The surface this nanobody covers on its target, a bacterial FMN-binding flavin reductase domain protein, comprises a short helical stretch, a neighboring strand and nearby loops. It mixes exposed nonpolar side chains with charged ones. All structures here are models, and whether a mutation strengthens, weakens or preserves binding is decided by computation rather than measurement.

Target sequence: MSKNHFDQVDQAEFRQALGHFASGVTVITTQHENQPHGTTVSAFSSLSLNPPLVLVSIDTNATIHDLLIASEVFAVNILAEHAETLSRHFARRIPDKFSGISYTLGKLNVPLLEDAVASLECRLVARYPGGDHSIFVGEVLATRTYPQHQPLLYFRSQYERLHSKTVNLTTDTLSTTRT

Starting binder sequence: QVQLQESGGGLVQAGGSLRLSCAASGSISNVVSRGWYRQAPGKEREFVAGILSSGYTNYADSVKGRFTISRDNAKNTVYLQMNSLKPEDTAVYYCAVKQVKVVNGVQYTRESRRYWGQGTQVTVSS

Folding the sequences together gives this model.
Amino acid sequence: MSKNHFDQVDQAEFRQALGHFASGVTVITTQHENQPHGTTVSAFSSLSLNPPLVLVSIDTNATIHDLLIASEVFAVNILAEHAETLSRHFARRIPDKFSGISYTLGKLNVPLLEDAVASLECRLVARYPGGDHSIFVGEVLATRTYPQHQPLLYFRSQYERLHSKTVNLTTDTLSTTRT
Amino acid sequence: QVQLQESGGGLVQAGGSLRLSCAASGSISNVVSRGWYRQAPGKEREFVAGILSSGYTNYADSVKGRFTISRDNAKNTVYLQMNSLKPEDTAVYYCAVKQVKVVNGVQYTRESRRYWGQGTQVTVSS
């Protein structure tokens, strides 16, 4: 009698392996009945150029999950490097995440966080089941970019920055002034 | 094809209480939110209180602490308990629901619909 099944991968080992995929950090925001909500998400991807689609993966137990189902709009706020505290704030499970938080309203009446490198305003097109998460597919209807900002990164469960930024002048950096 | 029947409106003195009910019937699967809105003469319709299918509740600032939304899923009915009523609460109160389409676990937003009741008058006298 043959066996043809595998044990499920250990969850801690799975999360550790996933952490080796370096990524940006997003805060997904929405507004339902004039009440804003948001959550920190790393499970973001582009999906399509025509139509312009993205996806985000949201835990079915997260408060924002059912808010997204009802609101059918959201923003993807791709965080800037100085926004580590904002990322930690929106990762918490607390009831009023926008108290004391600065934001503007976008064209879809969703909160936009200015401590970002980019924001994408989306209408929900479809929601697919994915185990203990849902995949929310959004059509991008408006974008904003902040070219002066550098991104907040996440790698091996640590916040990181782009390495190559230079802030001091030395003899070697003076050679770059060959104008 | 969702049909909504409000009840419980009327005339009440300031400081009094009323309880509104909204029974839903027809094709009521995949109703993801239910709520109450109101429209006073010369004003835009405004949100009052809502409840998601998950049980999450939300209130307009003007009614927090005075109004309570609740539901009875067996009767497909939502309630609005209105306490400490003020003359500025005078309005036509509308029940509304949002229904989404789900096929094989997939939600499609193009076919989401919002349904409204005909409204019930609430009048608060000084």

Residues are numbered sequentially along each chain, not by an antibody scheme. Initially, the binder's CDR1 and CDR2 lie against the target's helical residues Asp66, Leu67, Ile69 and Ala70. CDR3 forms backbone hydrogen bonds with the target strand at Val125 and Arg127, and the framework meets target Glu33. All mutations are in the binder.

## Candidate 1: Ser33Thr/Ser112Pro

According to the prediction, the Ser33Thr/Ser112Pro variant binds about as well as the starting design. In CDR1, threonine rests against target Ala70, which serine only grazed, while proline in CDR3 forfeits a hydrogen bond to target Glu72. Gains and losses may cancel, and the starting design is retained.

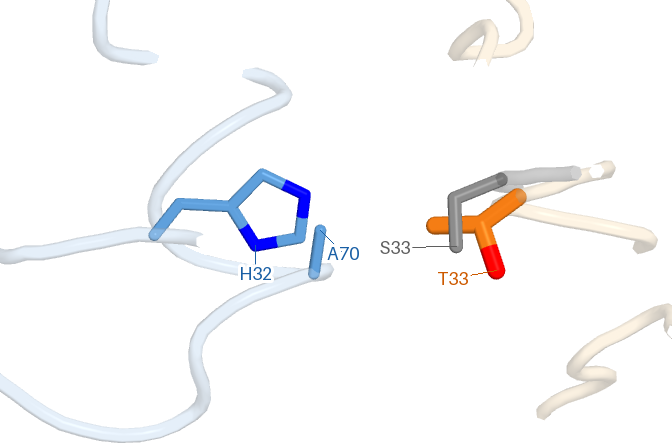
Ser33Thr near target His32 and Ala70, with the old side chain in gray, the new in orange and target residues in blue. Each close-up shows one of several predicted models, with close polar atoms joined by dashes; the text goes by what most predictions agree on, which may be fewer bonds.

## Candidate 2: Gly105Asn/Val106Ala

The computed outcome of Gly105Asn/Val106Ala, both in CDR3, is a large loss of binding. Alanine scarcely reaches target Tyr128, against which valine packed, and asparagine adds no firm contact. Binder Gln107 also loses contacts with target Ile69 and Arg127, suggesting a less well seated loop. The pair is discarded.

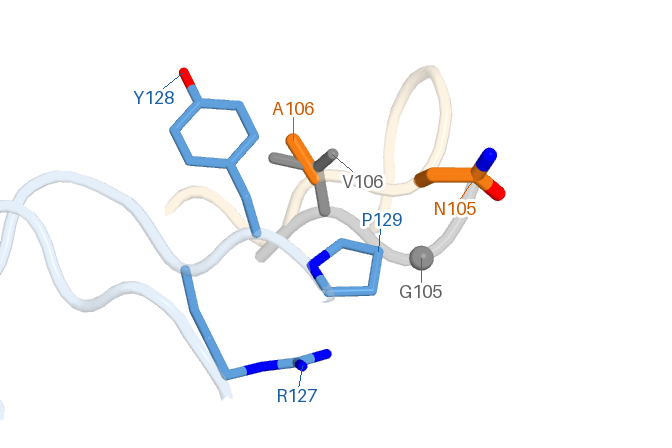
Gly105Asn/Val106Ala beside target Arg127, Tyr128 and Pro129.

## Candidate 3: Val103Ile/Gln107Asp

If Val103Ile/Gln107Asp is engineered into CDR3, the binder is expected to become a tighter partner. Aspartate gives up glutamine's hydrogen bond to the backbone of target Ile69 but forms a salt bridge with target Arg127, whose backbone pairing with this position survives. Binder Gly105 gains a hydrogen bond to Arg127 as well. Position 103 makes no stable contact in either form, so charge pairing is the likelier explanation. Both mutations are carried forward.

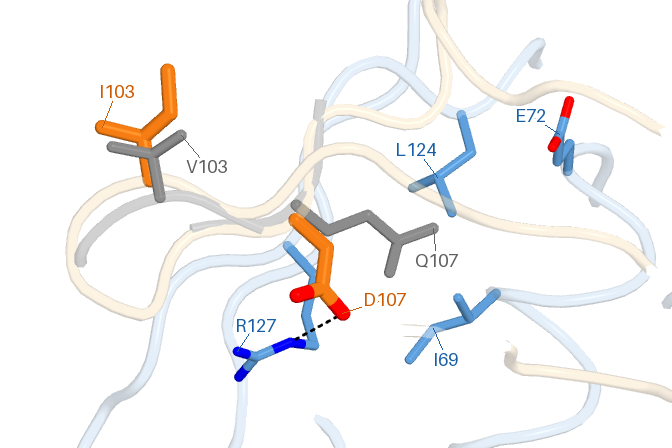
Val103Ile/Gln107Asp with target Ile69, Glu72, Leu124 and Arg127.

## Candidate 4: Ser33Trp/Tyr56Ile

Bearing Ser33Trp/Tyr56Ile, the binder is predicted to bind less strongly than the best design so far. Tryptophan reaches target His32, but in CDR2, isoleucine touches only Thr63 of the target patch that tyrosine covered, abandoning His37 and Leu67. A broad ring may suit this patch better. Neither mutation is kept.

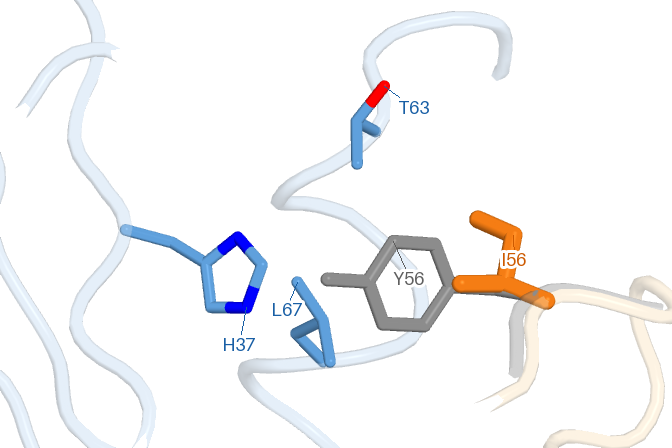
Tyr56Ile facing target His37, Thr63 and Leu67.

## Candidate 5: Ser33His/Tyr108Pro

Ser33His/Tyr108Pro is computed to be strongly unfavorable. Histidine lies against target His32, while proline loses tyrosine's contact with target Ala126. The backbone hydrogen bond between binder Thr109 and target Val125 also disappears, as does that from binder Gly105 to target Arg127. Proline, which restricts backbone geometry, plausibly distorts this part of CDR3. The candidate is set aside.

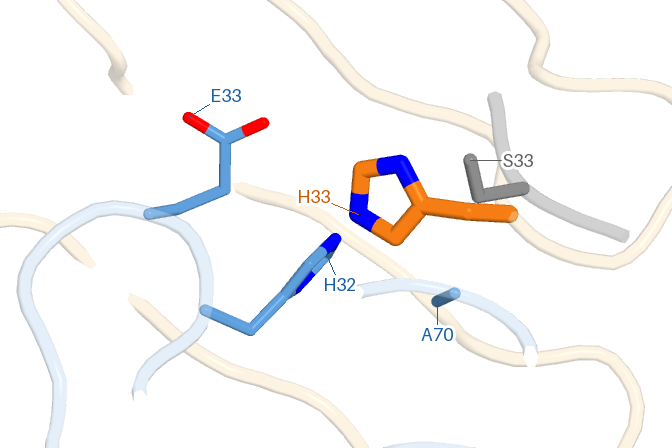
Ser33His near target His32, Glu33 and Ala70.

## Candidate 6: Asn58Glu/Thr109Ile

Asn58Glu/Thr109Ile stabilizes the modelled complex. In CDR2, glutamate hydrogen-bonds to target His32, which asparagine hardly met. In CDR3, isoleucine sacrifices threonine's side-chain hydrogen bonds but keeps the backbone pairing with target Val125, and extends its packing from target Glu72 and Leu124 to Val125 and Ala126. Either change could account for the gain, and both enter the best design so far.

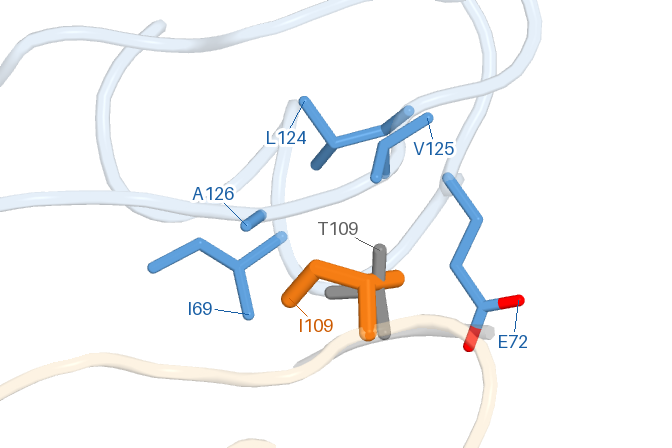
Thr109Ile among target Ile69, Glu72, Leu124, Val125 and Ala126.

## Candidate 7: Lys98Trp/Val106Met

According to the prediction, the Lys98Trp/Val106Met variant binds far worse. It yields no reliable pose, so its contacts are unknown. Lysine in CDR3 had supplied a salt bridge to target Glu72 and a hydrogen bond to the backbone of target Ala70, a role that uncharged tryptophan is ill suited to fill. Replacing the valine against target Tyr128 may also matter. Both mutations are dropped.

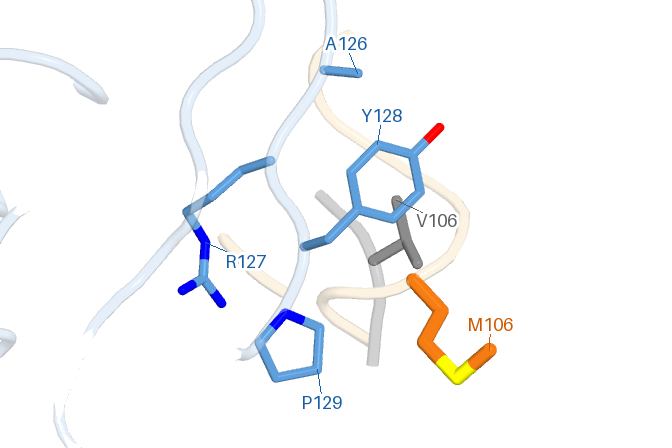
Val106Met with target Ala126, Arg127, Tyr128 and Pro129.

## Candidate 8: Val32Ile/Ser54Asp

The predicted outcome of Val32Ile/Ser54Asp is improved binding. In CDR1, the longer isoleucine spans target Asp66, Ile69 and Ala70, where valine by now touched only Ile69. In CDR2, aspartate sits close to target Asp66, an apparently repulsive arrangement that does not explain the gain. Fuller coverage of the helix may outweigh it. Both mutations are adopted.

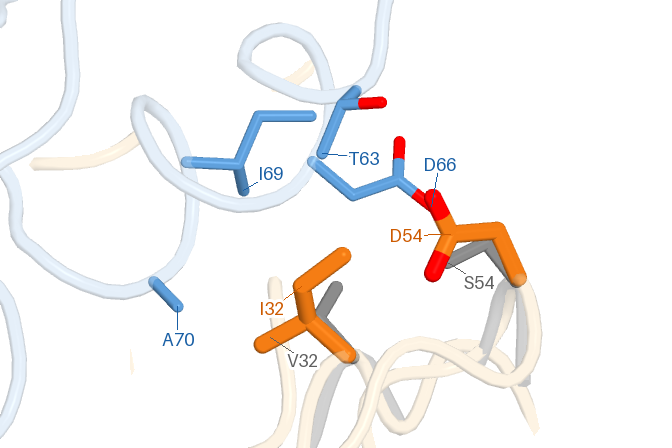
Val32Ile/Ser54Asp against target Thr63, Asp66, Ile69 and Ala70.

## Candidate 9: Glu58Leu/Ile109Phe

With Glu58Leu/Ile109Phe introduced, the binder is expected to be a much looser partner. Leucine contacts target His32 and Leu67 but cannot make glutamate's hydrogen bonds to target His32 and His37. Phenylalanine reaches further than isoleucine, to target Ile69 and Arg127, yet binder Ile32 withdraws from target Asp66 and Ala70. Lost polar bonding or crowding by the ring could be responsible, and the pair is rejected.

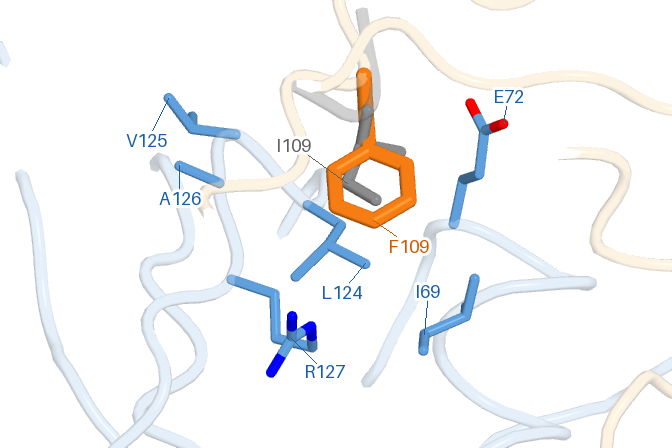
Ile109Phe among target Ile69, Glu72, Leu124, Val125, Ala126 and Arg127.

## Candidate 10: Leu52Tyr/Gly105Ser

Bearing Leu52Tyr/Gly105Ser, the binder is predicted to bind much less strongly, and no dependable pose emerges. Leucine in CDR2 had fitted against target Asp66 and Leu67, where tyrosine may be too large. Glycine had hydrogen-bonded through its backbone to target Arg127, perhaps in a conformation that disfavors a side chain. Neither mutation is retained.

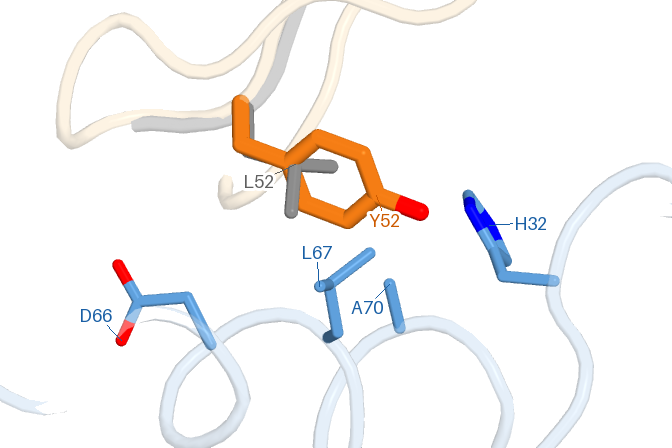
Leu52Tyr, overlaid on the earlier design's pose, with target His32, Asp66, Leu67 and Ala70.

## Candidate 11: Ser53Arg/Tyr56Phe

Ser53Arg/Tyr56Phe, both in CDR2, is computed to be favorable. Arginine replaces serine's hydrogen bond to target Asp66 with a salt bridge, possibly offsetting the nearby charge of binder Asp54. Phenylalanine preserves tyrosine's contacts with target His37, Thr63 and Leu67, so the hydroxyl appears dispensable. This becomes the best design so far.

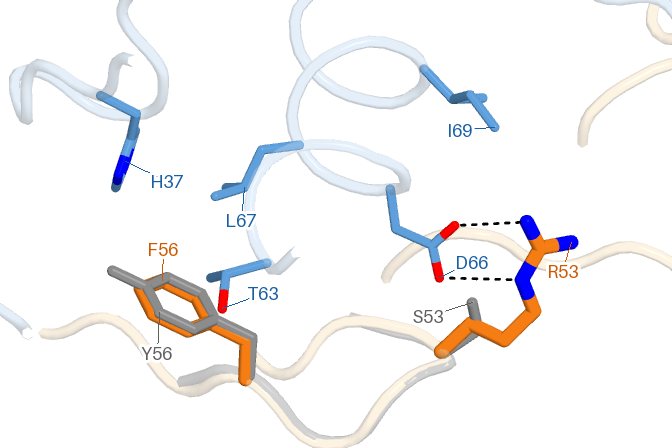
Ser53Arg/Tyr56Phe with target His37, Thr63, Asp66, Leu67 and Ile69.

## Candidate 12: Lys98Pro/Asp107Asn

Lys98Pro/Asp107Asn greatly destabilizes the predicted complex, leaving no trustworthy pose. The mutations remove the charges that paired with target Glu72 and Arg127, respectively, and proline may also reshape the base of CDR3. These effects cannot be separated, and the candidate is discarded.

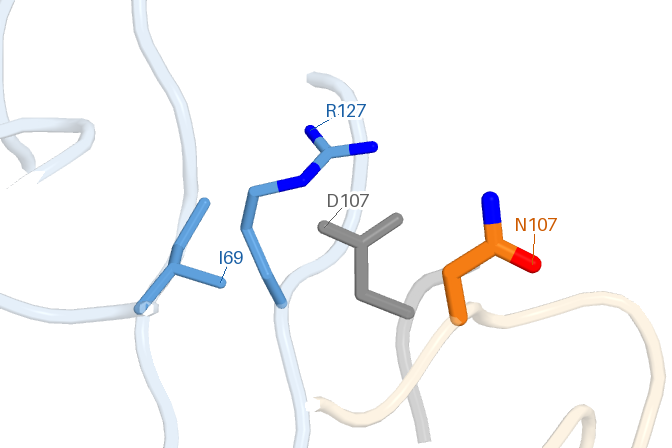
Asp107Asn, overlaid on the earlier design's pose, with target Ile69 and Arg127.

## Candidate 13: Ile32His/Asp54Asn

According to the prediction, the Ile32His/Asp54Asn variant binds worse. Histidine keeps isoleucine's contacts with target Asp66, Ile69 and Ala70 and adds a hydrogen bond to the Asp66 backbone, while asparagine removes the like-charge pairing with that residue. The contacts look improved and so do not explain the loss, although burying polar histidine may carry a cost. The pair is not kept.

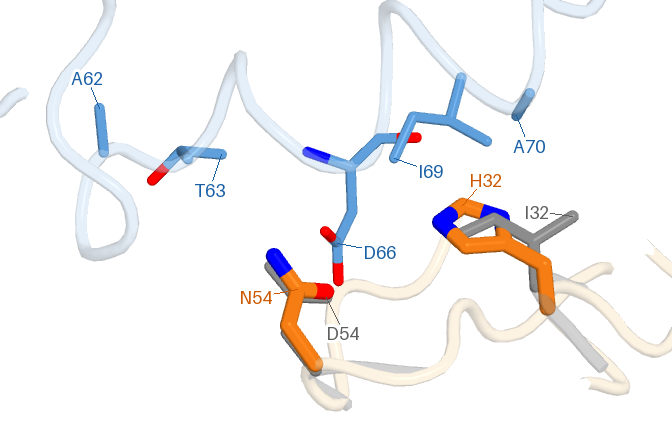
Ile32His/Asp54Asn beside target Ala62, Thr63, Asp66, Ile69 and Ala70.

## Candidate 14: Val100Glu/Asp107Tyr

The computed outcome of Val100Glu/Asp107Tyr, both in CDR3, is a large loss. Tyrosine keeps the backbone pairing with target Arg127 but not the salt bridge. Glutamate takes over that bridge and contacts target Ile69, which valine only brushed. Binder Gly105 loses its hydrogen bond to Arg127, and binder Arg53 now lies near that like charge. The position of the acid therefore seems to matter. Both mutations are dropped.

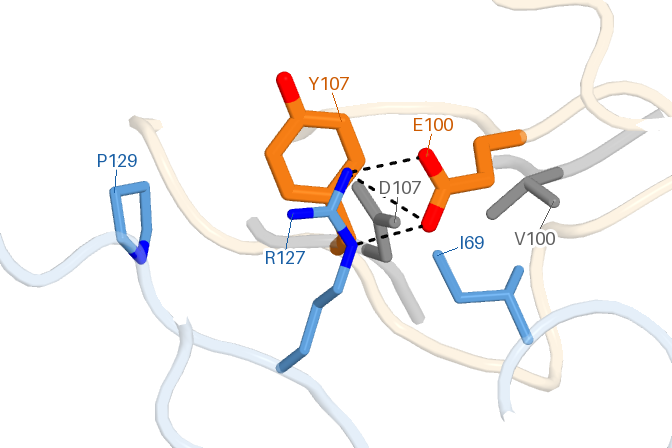
Val100Glu/Asp107Tyr with target Ile69, Arg127 and Pro129.

## Candidate 15: Ile32Arg/Glu58Trp

If Ile32Arg/Glu58Trp is introduced, the expected result is a far looser partner. Arginine retains only Ile69 of isoleucine's target contacts and brings positive charge near target Arg127. Tryptophan rests on target Gln35 and loses glutamate's hydrogen bond to target His32. Either change could be harmful, and neither is adopted.

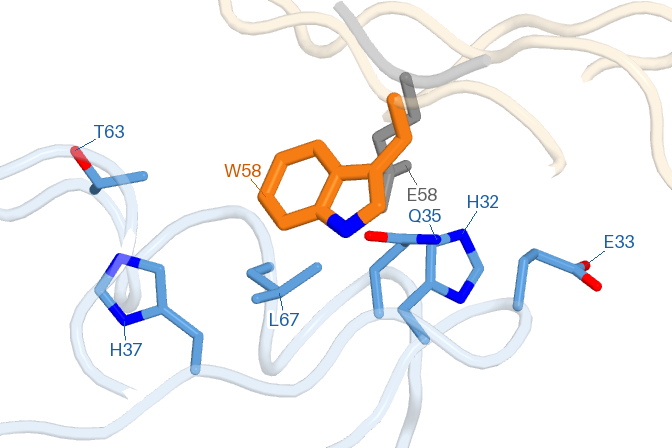
Glu58Trp with target His32, Glu33, Gln35, His37, Thr63 and Leu67.

## What the target favors

The best design overall is candidate 11, which carries Val32Ile/Ser53Arg/Ser54Asp/Tyr56Phe/Asn58Glu/Val103Ile/Gln107Asp/Thr109Ile. It is predicted to bind far better than the starting design, with a confidently modelled interface.

Final binder sequence: QVQLQESGGGLVQAGGSLRLSCAASGSISNVISRGWYRQAPGKEREFVAGILRDGFTEYADSVKGRFTISRDNAKNTVYLQMNSLKPEDTAVYYCAVKQVKVINGVDYIRESRRYWGQGTQVTVSS

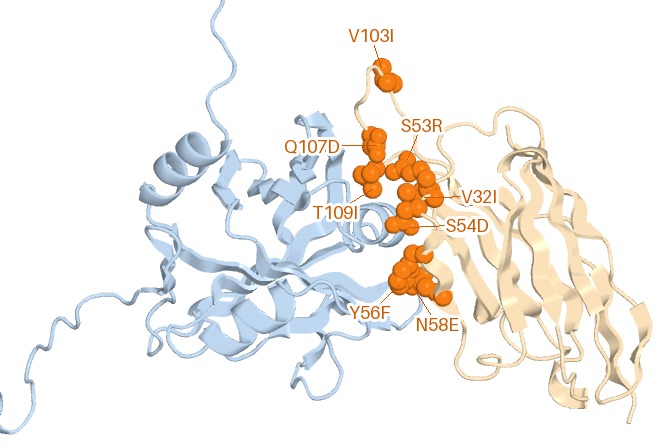
The final complex, with the target in pale blue, the binder in pale orange and side chains that differ from the start as orange spheres.

Because mutations come in pairs, preferences at single positions remain inferences. The predictions favor complementary charges: binder Arg53 for target Asp66, Lys98 for Glu72, and Asp107 for Arg127. They favor medium-sized aliphatic side chains at binder positions 32 and 52 on the helix and at 106 and 109 along the strand. Binder position 56 suits an aromatic ring over target His37, Thr63 and Leu67, and position 58 a hydrogen-bonding glutamate beside target His32. Framework Tyr37 and Phe47 hold target Glu33 but are untested, and the value of binder Asp54 and Ile103 is unresolved.

The predictions disfavor variants that remove the charges at binder positions 98 or 107, replace Gly105, place proline at 108, or introduce bulkier side chains at 33, 52 or 58 than the modest ones already there, threonine at 33 being tolerated. They likewise disfavor a ring at 109 and a polar residue at 32. Above all, they favor keeping the CDR3 backbone paired with target Val125 and Arg127, with side chains sized and charged to match their neighbors.